The target was a peptidylprolyl isomerase with this sequence: MGVTKETITPGNGTNYPKPGDTVTMHYTGTLENGKKFDSSRDRNEYFVTKIGVGKVIKGWDEGVPQMSLGERAKLTITPDYGYGAAGVGNGLIPGNATLIFDVELIKIN

The starting design was a 93-residue minibinder: EKLKKYSDGEGFENAKKIVEKIAKKVAENKVKFSDIGEYIDLIEEYLGSPKSYEEVFKLIDKLIEKNPKNPKAILLVHIYAVLRQKYEEEYLQ

Structure prediction before any mutation:
């Protein structure tokens, strides 16, 4: 299964992250019912990570490299690419959750 | 077969110290989410068997349950998810 990307705002169409690149992003994660479970925007804190090398969930490692610099996109992530079949955190994330991330790719390296 | 650097018990004890330190930072609201990758690297260094991963998973579950209403506990969920993916890739298929 995996991750599907739907562009909200186009990027430059030329600069895409490669495995091992450091990306700077904002994100808001919601469940299918619209419940927000995490947001870097709520923390007023960019999220900086290496991409494509197993530092984030698989849905991001495969989805974010499809985004070009400056792009804002919706990533829809199946449970096996996200948090899996078991619920975690006593209902914080239900089992078999499809995740929807509104991601903005702000900087590459 | 991947070469082990630590026995299962030694590996888990080192990983446990790191996970408990992270959980303390979560409870104190002192975490930076951009540090997740570094935390995963530190923990993974000590994990070389299915048993050591499974012990870390049990520990993370307990620590999340101790902080049921702390919204930053989601950081531990992110760590858990990534480590589980690594476990499945290495040992289950």
């Amino acid at each position: 299964m995996g991750v599907t990307k739907e562009t909200i705002t186009p990027g430059n169409g030329t600069n895409y992250p490669k495995p091992g690149d450091t990306v700077t992003m904002h994100y808001t994660g919601t469940l299918e019912n619209g419940k927000k479970f995490d947001s870097s925007r709520d923390r007023n804190e960019y999220f900086v990570t290496k991409i494509g090398v197993g530092k984030v969930i698989k849905g991001w490692d495969e989805g974010v490299p499809q985004m070009s610099l400056g792009e804002r996109a919706k990533l829809t992530i199946t449970p096996d690419y996200g948090y899996g079949a078991a619920g975690v955190g006593n209902g914080l994330i239900p089992g078999n959750a499809t995740l929807i991330f509104d991601v903005e790719l702000i900087k590459i390296n | 077969e991947k070469l082990k650097k630590y026995s299962d018990g030694e590996g888990f004890e080192n990983a446990k110290k790191i996970v408990e330190k992270i959980a303390k930072k979560v409870a104190e609201n002192k975490v930076k989410f951009s540090d997740i990758g570094e935390y995963i690297d530190l923990i993974e260094e000590y994990l070389g068997s299915p048993k050591s991963y499974e012990e870390v998973f049990k520990l993370i579950d307990k620590l999340i349950e101790k902080n049921p209403k702390n919204p930053k506990a989601i950081l531990l969920v992110h760590i858990y998810a990534v480590l589980r993916q690594k476990y499945e890739e290495e040992y289950l298929q």

All structures and binding outcomes here were predicted by computer, not measured.

The target's site combined an aromatic-rich pocket (Y27, F37, D38, F47, V56, I57, Y83), an edge running from R43 to V48, the G54 to K58 segment, and a loop bearing V88, G89, L92 and I93. In the starting design, binder helix 4 lay across the pocket, where its H78 hydrogen-bonded to target D38 and Y83. Helix 2 followed the edge and reached target K55, while helix 3 touched target G89.

## Variant 1: S34→M

Binder S34, in helix 2, rested against target V48 and hydrogen-bonded to its backbone. The change to M was predicted to be deleterious, and the starting design remained the current lead. M34 still touched V48 but made no hydrogen bond, so the missing hydroxyl was the likely cost.

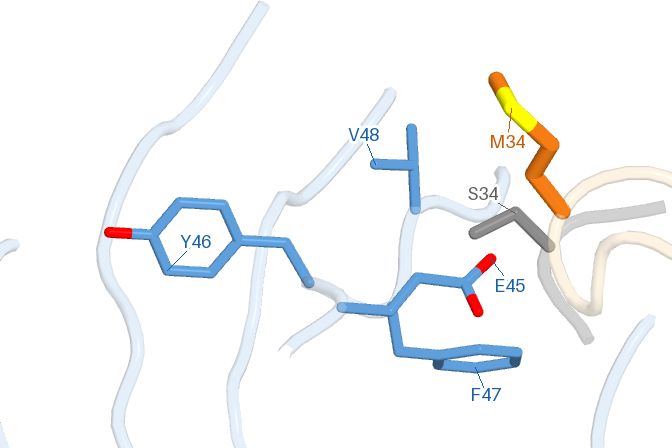
S34→M, with the old side chain in gray, the new one in orange, and target E45, Y46, F47 and V48 in blue. Only one of the repeated predictions is pictured each time, with dashes for its possible hydrogen bonds; the text follows the consensus of the predictions, so the two can differ.

## Variant 2: K5→R

Binder K5, a loop residue without lasting target contact, became R. Computed binding stayed about level, and the change was not kept. R5 also stayed clear of the target, exchanging one positive side chain for another outside the interface.

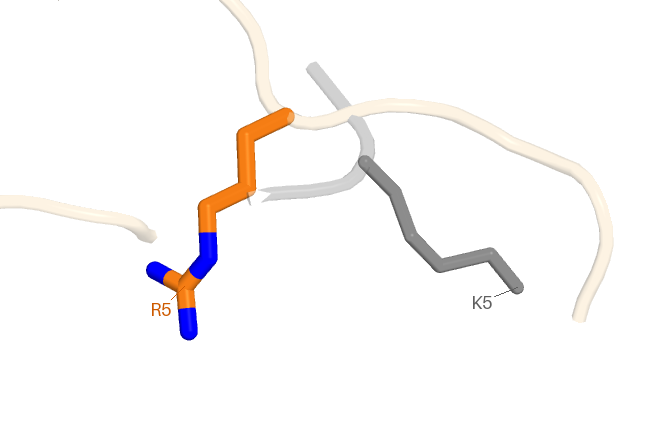
K5→R, with no target residue near enough to draw.

## Variant 3: I74→M and K86→H

Both changes fell in binder helix 4. I74 had touched target F37, D38, L92 and I93, and K86 had hydrogen-bonded to the backbone of target G54. The pair came out ahead in the prediction and became the current lead.

M74 retained the contacts except L92, H86 kept the bond to G54, and binder E65 now met target G89. Flexible, unbranched methionine may have fitted the pocket wall more easily, but the contacts offered no clear explanation and neither change was tested alone.

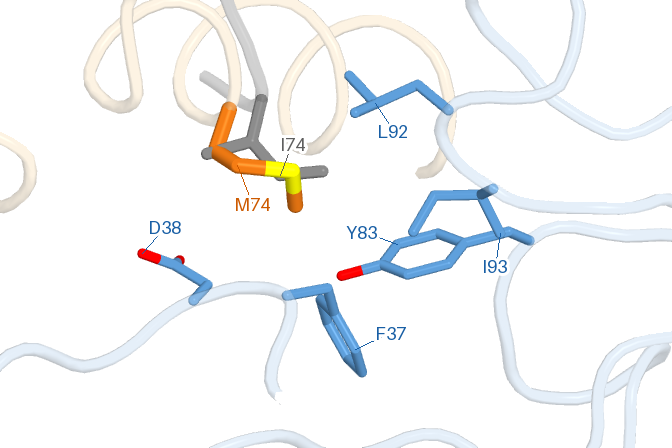
I74→M among target F37, D38, Y83, L92 and I93.

## Variant 4: L59→F and A73→S

Neither binder L59 in helix 3 nor A73 in helix 4 consistently reached the target. Replacing them with F and S was predicted to be neutral, so the lead stood. The larger ring and the added hydroxyl found no target partner either.

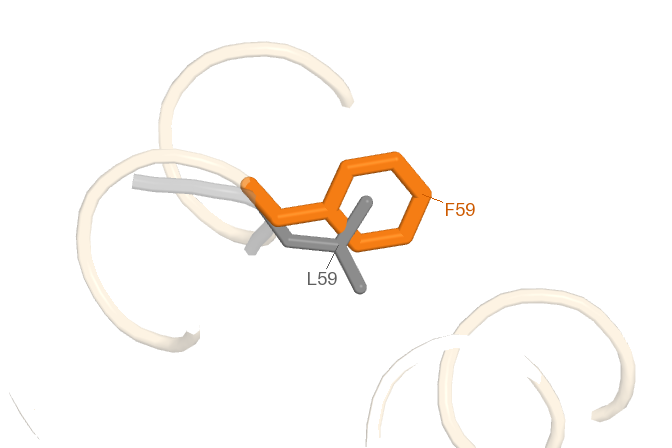
L59→F, with no target residue in drawing range.

## Variant 5: S34→I and V77→F

Binder S34 had bonded to the target V48 backbone, and V77 in helix 4 had sat against target Y83 and V88. With I and F in their places, computed binding went down sharply, and both were dropped.

I34 lost the hydrogen bond, while F77 touched target V88 and L92 but no longer Y83. Binder H78 traded its bond to target Y83 for one to Y27, and binder I64 and E65 left target G89. New contacts formed with target F47 and E45. The bulky ring may have shifted the binder's seating, though its share of the loss could not be separated.

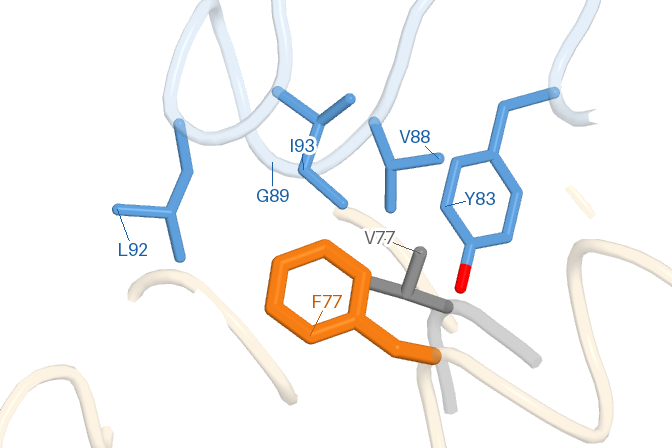
V77→F beside target Y83, V88, G89, L92 and I93.

## Variant 6: G37→K and Q85→D

Binder G37 in helix 2 had grazed target K55. Q85 in helix 4 had lain against target I57 and K58, bonding to the K58 backbone. The double change was computed to be strongly unfavorable and was discarded.

No reliable bound structure emerged, leaving the cause uncertain. Aspartate may have been too short and lacked glutamine's hydrogen-bond donor, or the new lysine may have repelled target K55.

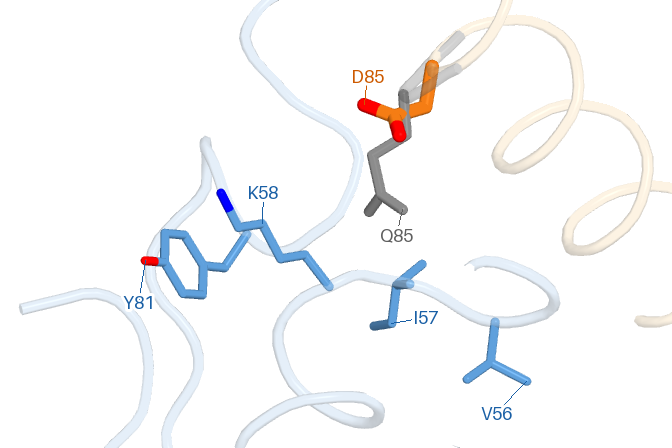
Q85→D near target V56, I57, K58 and Y81.

## Variant 7: S34→M and Y80→V

This variant altered binder S34, the hydrogen-bond partner of target V48, and Y80 in helix 4, which leaned on target V88. It came out far behind the current lead in the prediction.

Both new residues touched the same neighbours, but the V48 bond vanished and binder E65 parted from target G89. S34→M alone had cost less on the earlier lead, hinting that valine, a poor helix former, added a penalty.

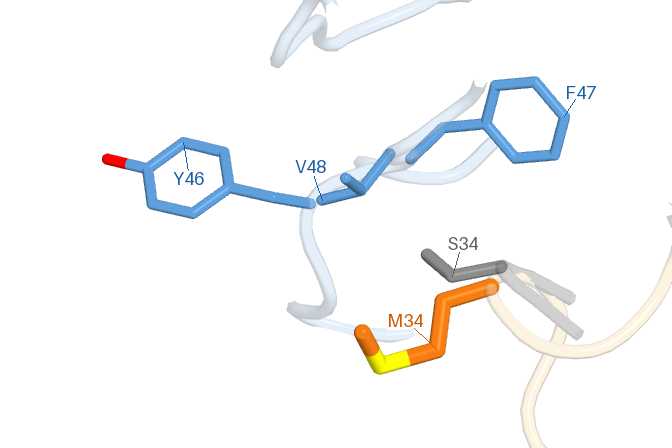
S34→M next to target Y46, F47 and V48.

## Variant 8: S34→E

Glutamate replaced binder S34 at its bond to the target V48 backbone. This was expected to reduce affinity and was not adopted. E34 touched V48 without bonding, and binder H78 lost its bond to target Y83. A longer side chain with no donor probably could not substitute for the hydroxyl.

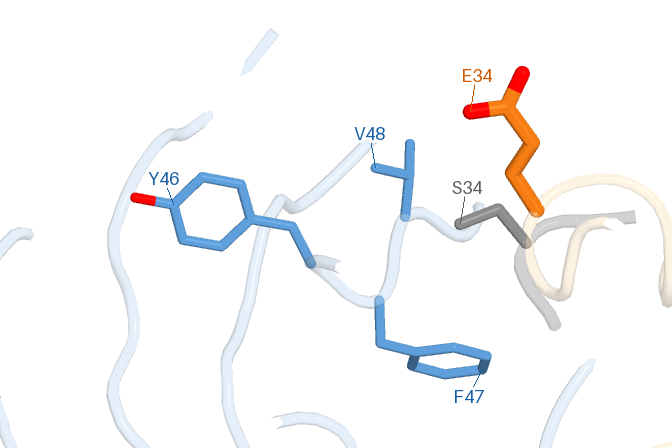
S34→E beside target Y46, F47 and V48.

## Variant 9: E38→R

Binder E38 in helix 2 had no persistent target partner. Reversing its charge left predicted binding essentially unchanged, and E was retained. R38 found no partner either, suggesting that charge mattered little here.

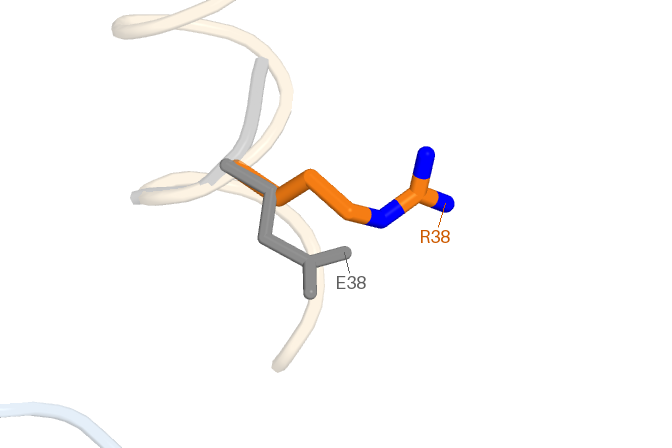
E38→R, with no target residue close enough to show.

## Variant 10: S34→P

Proline took the place of binder S34, which had both touched and hydrogen-bonded to target V48. Computed binding fell steeply, and the lead kept its serine. P34 only brushed V48, although binder I36 settled against target F47. Proline has neither a hydroxyl nor a backbone NH, and its rigid ring may also have distorted this part of helix 2.

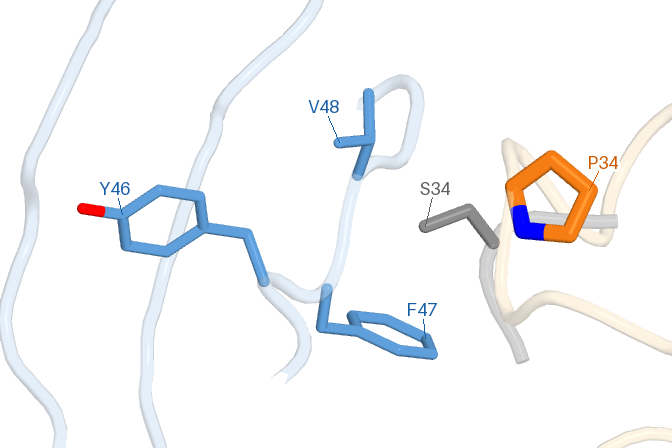
S34→P alongside target Y46, F47 and V48.

## Variant 11: F33→Y and S34→V

In binder helix 2, F33 had rested on target R43 and F47, next to the bond between binder S34 and target V48. The two changes were predicted to be highly deleterious and were set aside.

Y33 preserved the ring contacts and made a backbone hydrogen bond to target E45, whereas V34 touched V48 without bonding. Binder I36 gained target F47, and binder E65 lost target G89. Earlier variants made position 34 the likelier cause, without clearing the tyrosine.

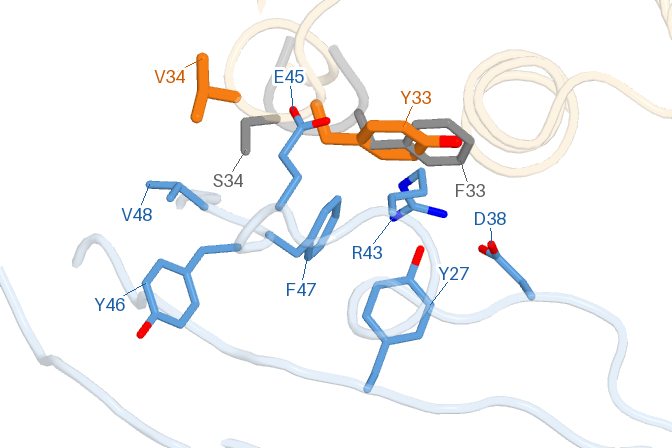
F33→Y and S34→V with nearby target residues, including R43, E45, F47 and V48.

## Variant 12: G37→A

A methyl group was added at binder G37, which had only skimmed target K55. The prediction showed no clear difference, so glycine stayed. A37 made fuller contact with K55, apparently too small a gain to matter.

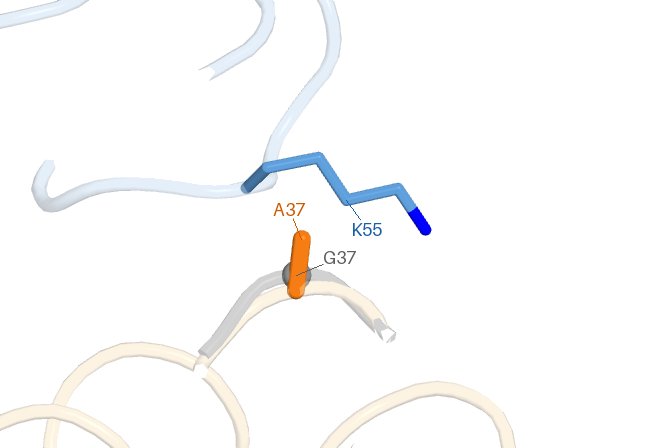
G37→A next to target K55.

## Variant 13: I36→Q

Binder I36 in helix 2 had made only glancing contact with target F47 and K55. Glutamine there was computed to be favorable, and this variant became the current lead.

Q36 hydrogen-bonded to the target K55 backbone, and binder H86 now also nestled against target G54. The amide probably helped by satisfying an exposed backbone group, which a loosely fitting hydrocarbon could not do.

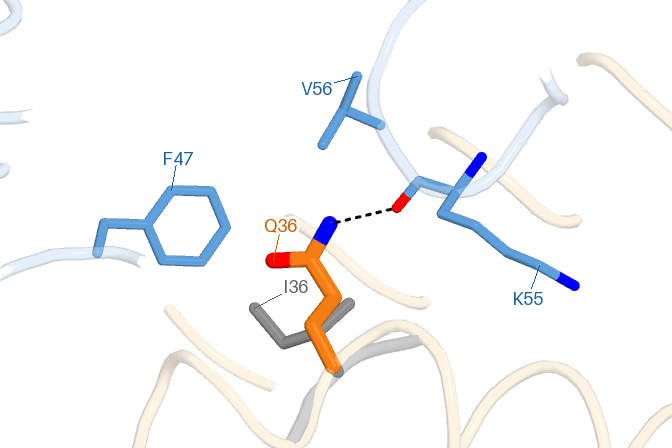
I36→Q among target F47, K55 and V56.

## Variant 14: Q36→M and Q85→M

Two binder glutamines became methionines. Q36 had bonded to the target K55 backbone, while Q85 had touched target I57 and K58 and bonded to the backbones of target K58, Y81 and G82. Computed binding went down, so both glutamines stayed.

M36 touched target V56 and M85 touched target G54, I57 and K58, but neither formed hydrogen bonds. Packing also lapsed between binder V82 and target I57, and between binder H86 and target G54. Similarly sized nonpolar groups seemingly could not replace the amides, though the individual costs were unresolved.

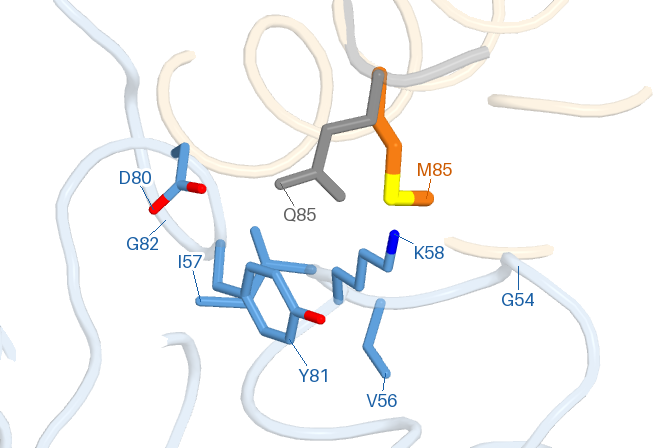
Q85→M amid target residues including G54, I57, K58, Y81 and G82.

## Variant 15: K32→R

Binder K32, in the loop before helix 2, lay just within reach of target E45. Arginine was predicted to be neutral and was not carried forward. Its contact with E45 was equally marginal, with no salt bridge.

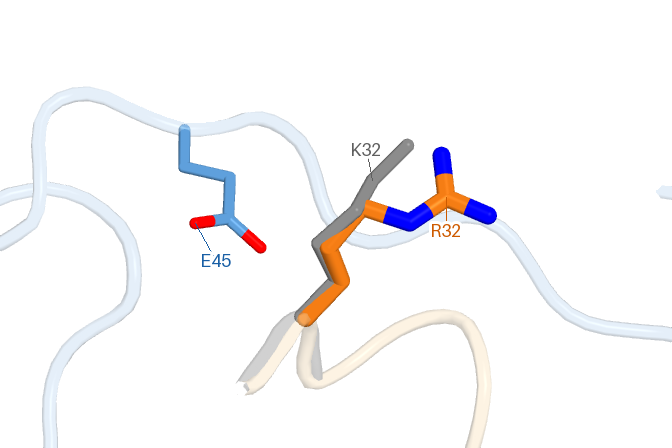
K32→R near target E45.

## Variant 16: D41→E and M74→N

Binder D41 in helix 2 had formed a salt bridge with target K55, and binder M74 had lain against target F37 and D38. Together the changes were expected to reduce affinity, and the lead was unchanged.

E41 maintained the bridge. N74 touched D38 and bonded to the F37 backbone but no longer packed against that residue, and binder E65 lost target G89. Giving up nonpolar contact at the pocket wall was a plausible cause, although the longer acid could also have contributed.

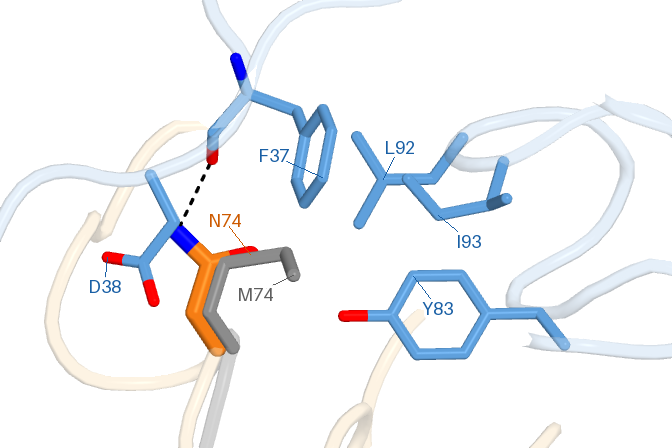
M74→N among target F37, D38, Y83, L92 and I93.

## Variant 17: Y80→K

Lysine replaced binder Y80, whose ring had leaned on target V88. The variant came out roughly even in the prediction and was not taken up. K80 merely grazed target G87, while binder D61 and E65 lost contacts with target G89 and N90, respectively. These peripheral interactions apparently contributed little.

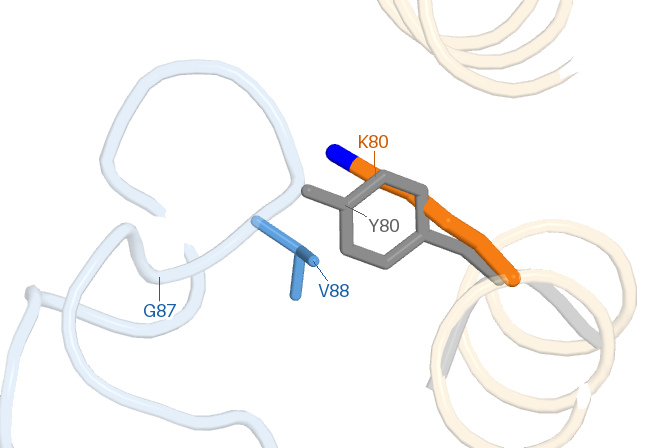
Y80→K beside target G87 and V88.

## Variant 18: D61→S

Binder D61 in helix 3 had hydrogen-bonded to the target G89 backbone. With serine, computed binding held steady, and the lead stayed as it was. S61 made no lasting target contact, while binder M74 reached target L92. Either the bond was worth little or the new contact offset it.

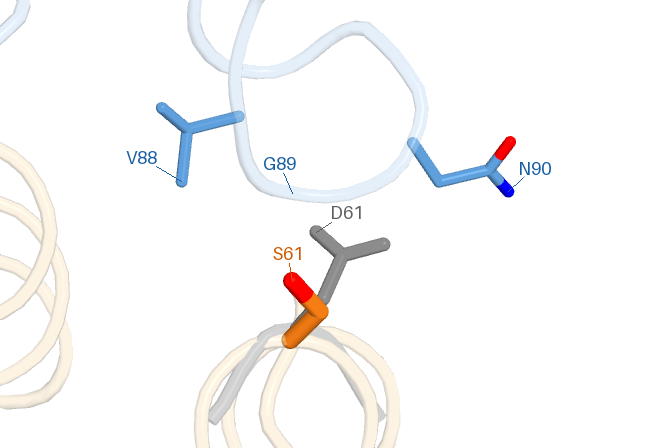
D61→S near target V88, G89 and N90.

## The final design

The best design carried I36→Q, I74→M and K86→H, and came out far ahead of the start in the prediction: EKLKKYSDGEGFENAKKIVEKIAKKVAENKVKFSDQGEYIDLIEEYLGSPKSYEEVFKLIDKLIEKNPKNPKAMLLVHIYAVLRQHYEEEYLQ

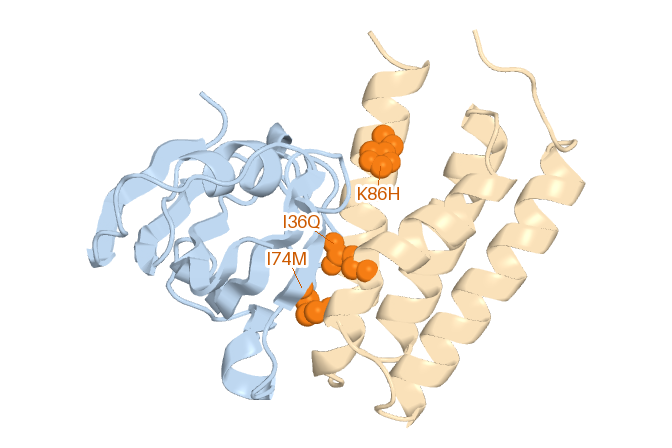
The final complex, with the target in pale blue, the binder in pale orange, and the side chains from I36→Q, I74→M and K86→H as orange spheres.

## What the predictions favored

The predictions favored hydrogen bonds to the target's backbone around a largely nonpolar centre. The clearest preferences were a small serine at binder position 34, bonding to target Y46 and V48, and glutamine at 36, bonding to target K55. Paired changes also supported a long amide at 85, reaching target K58, Y81 and G82, and methionine at 74 against target F37, adopted together with H86 at target G54.

The modelled interface further rested on binder F33 against target R43 and F47, compact binder V77, A81 and V82 over the pocket, binder H78 bonding to target D38 and Y83, and an acid at binder 41 facing target K55. None of these was varied alone. Binder positions 5, 32, 38, 59, 61 and 73 tolerated the changes tried without predicted gain, as did 37 with alanine and 80 with lysine.

Above all, the predictions argued against replacing binder S34, since every substitute lost its backbone bond. Less directly, they disfavored a bulky ring at 77, a short polar residue at 74, and removing the amides at 36 and 85.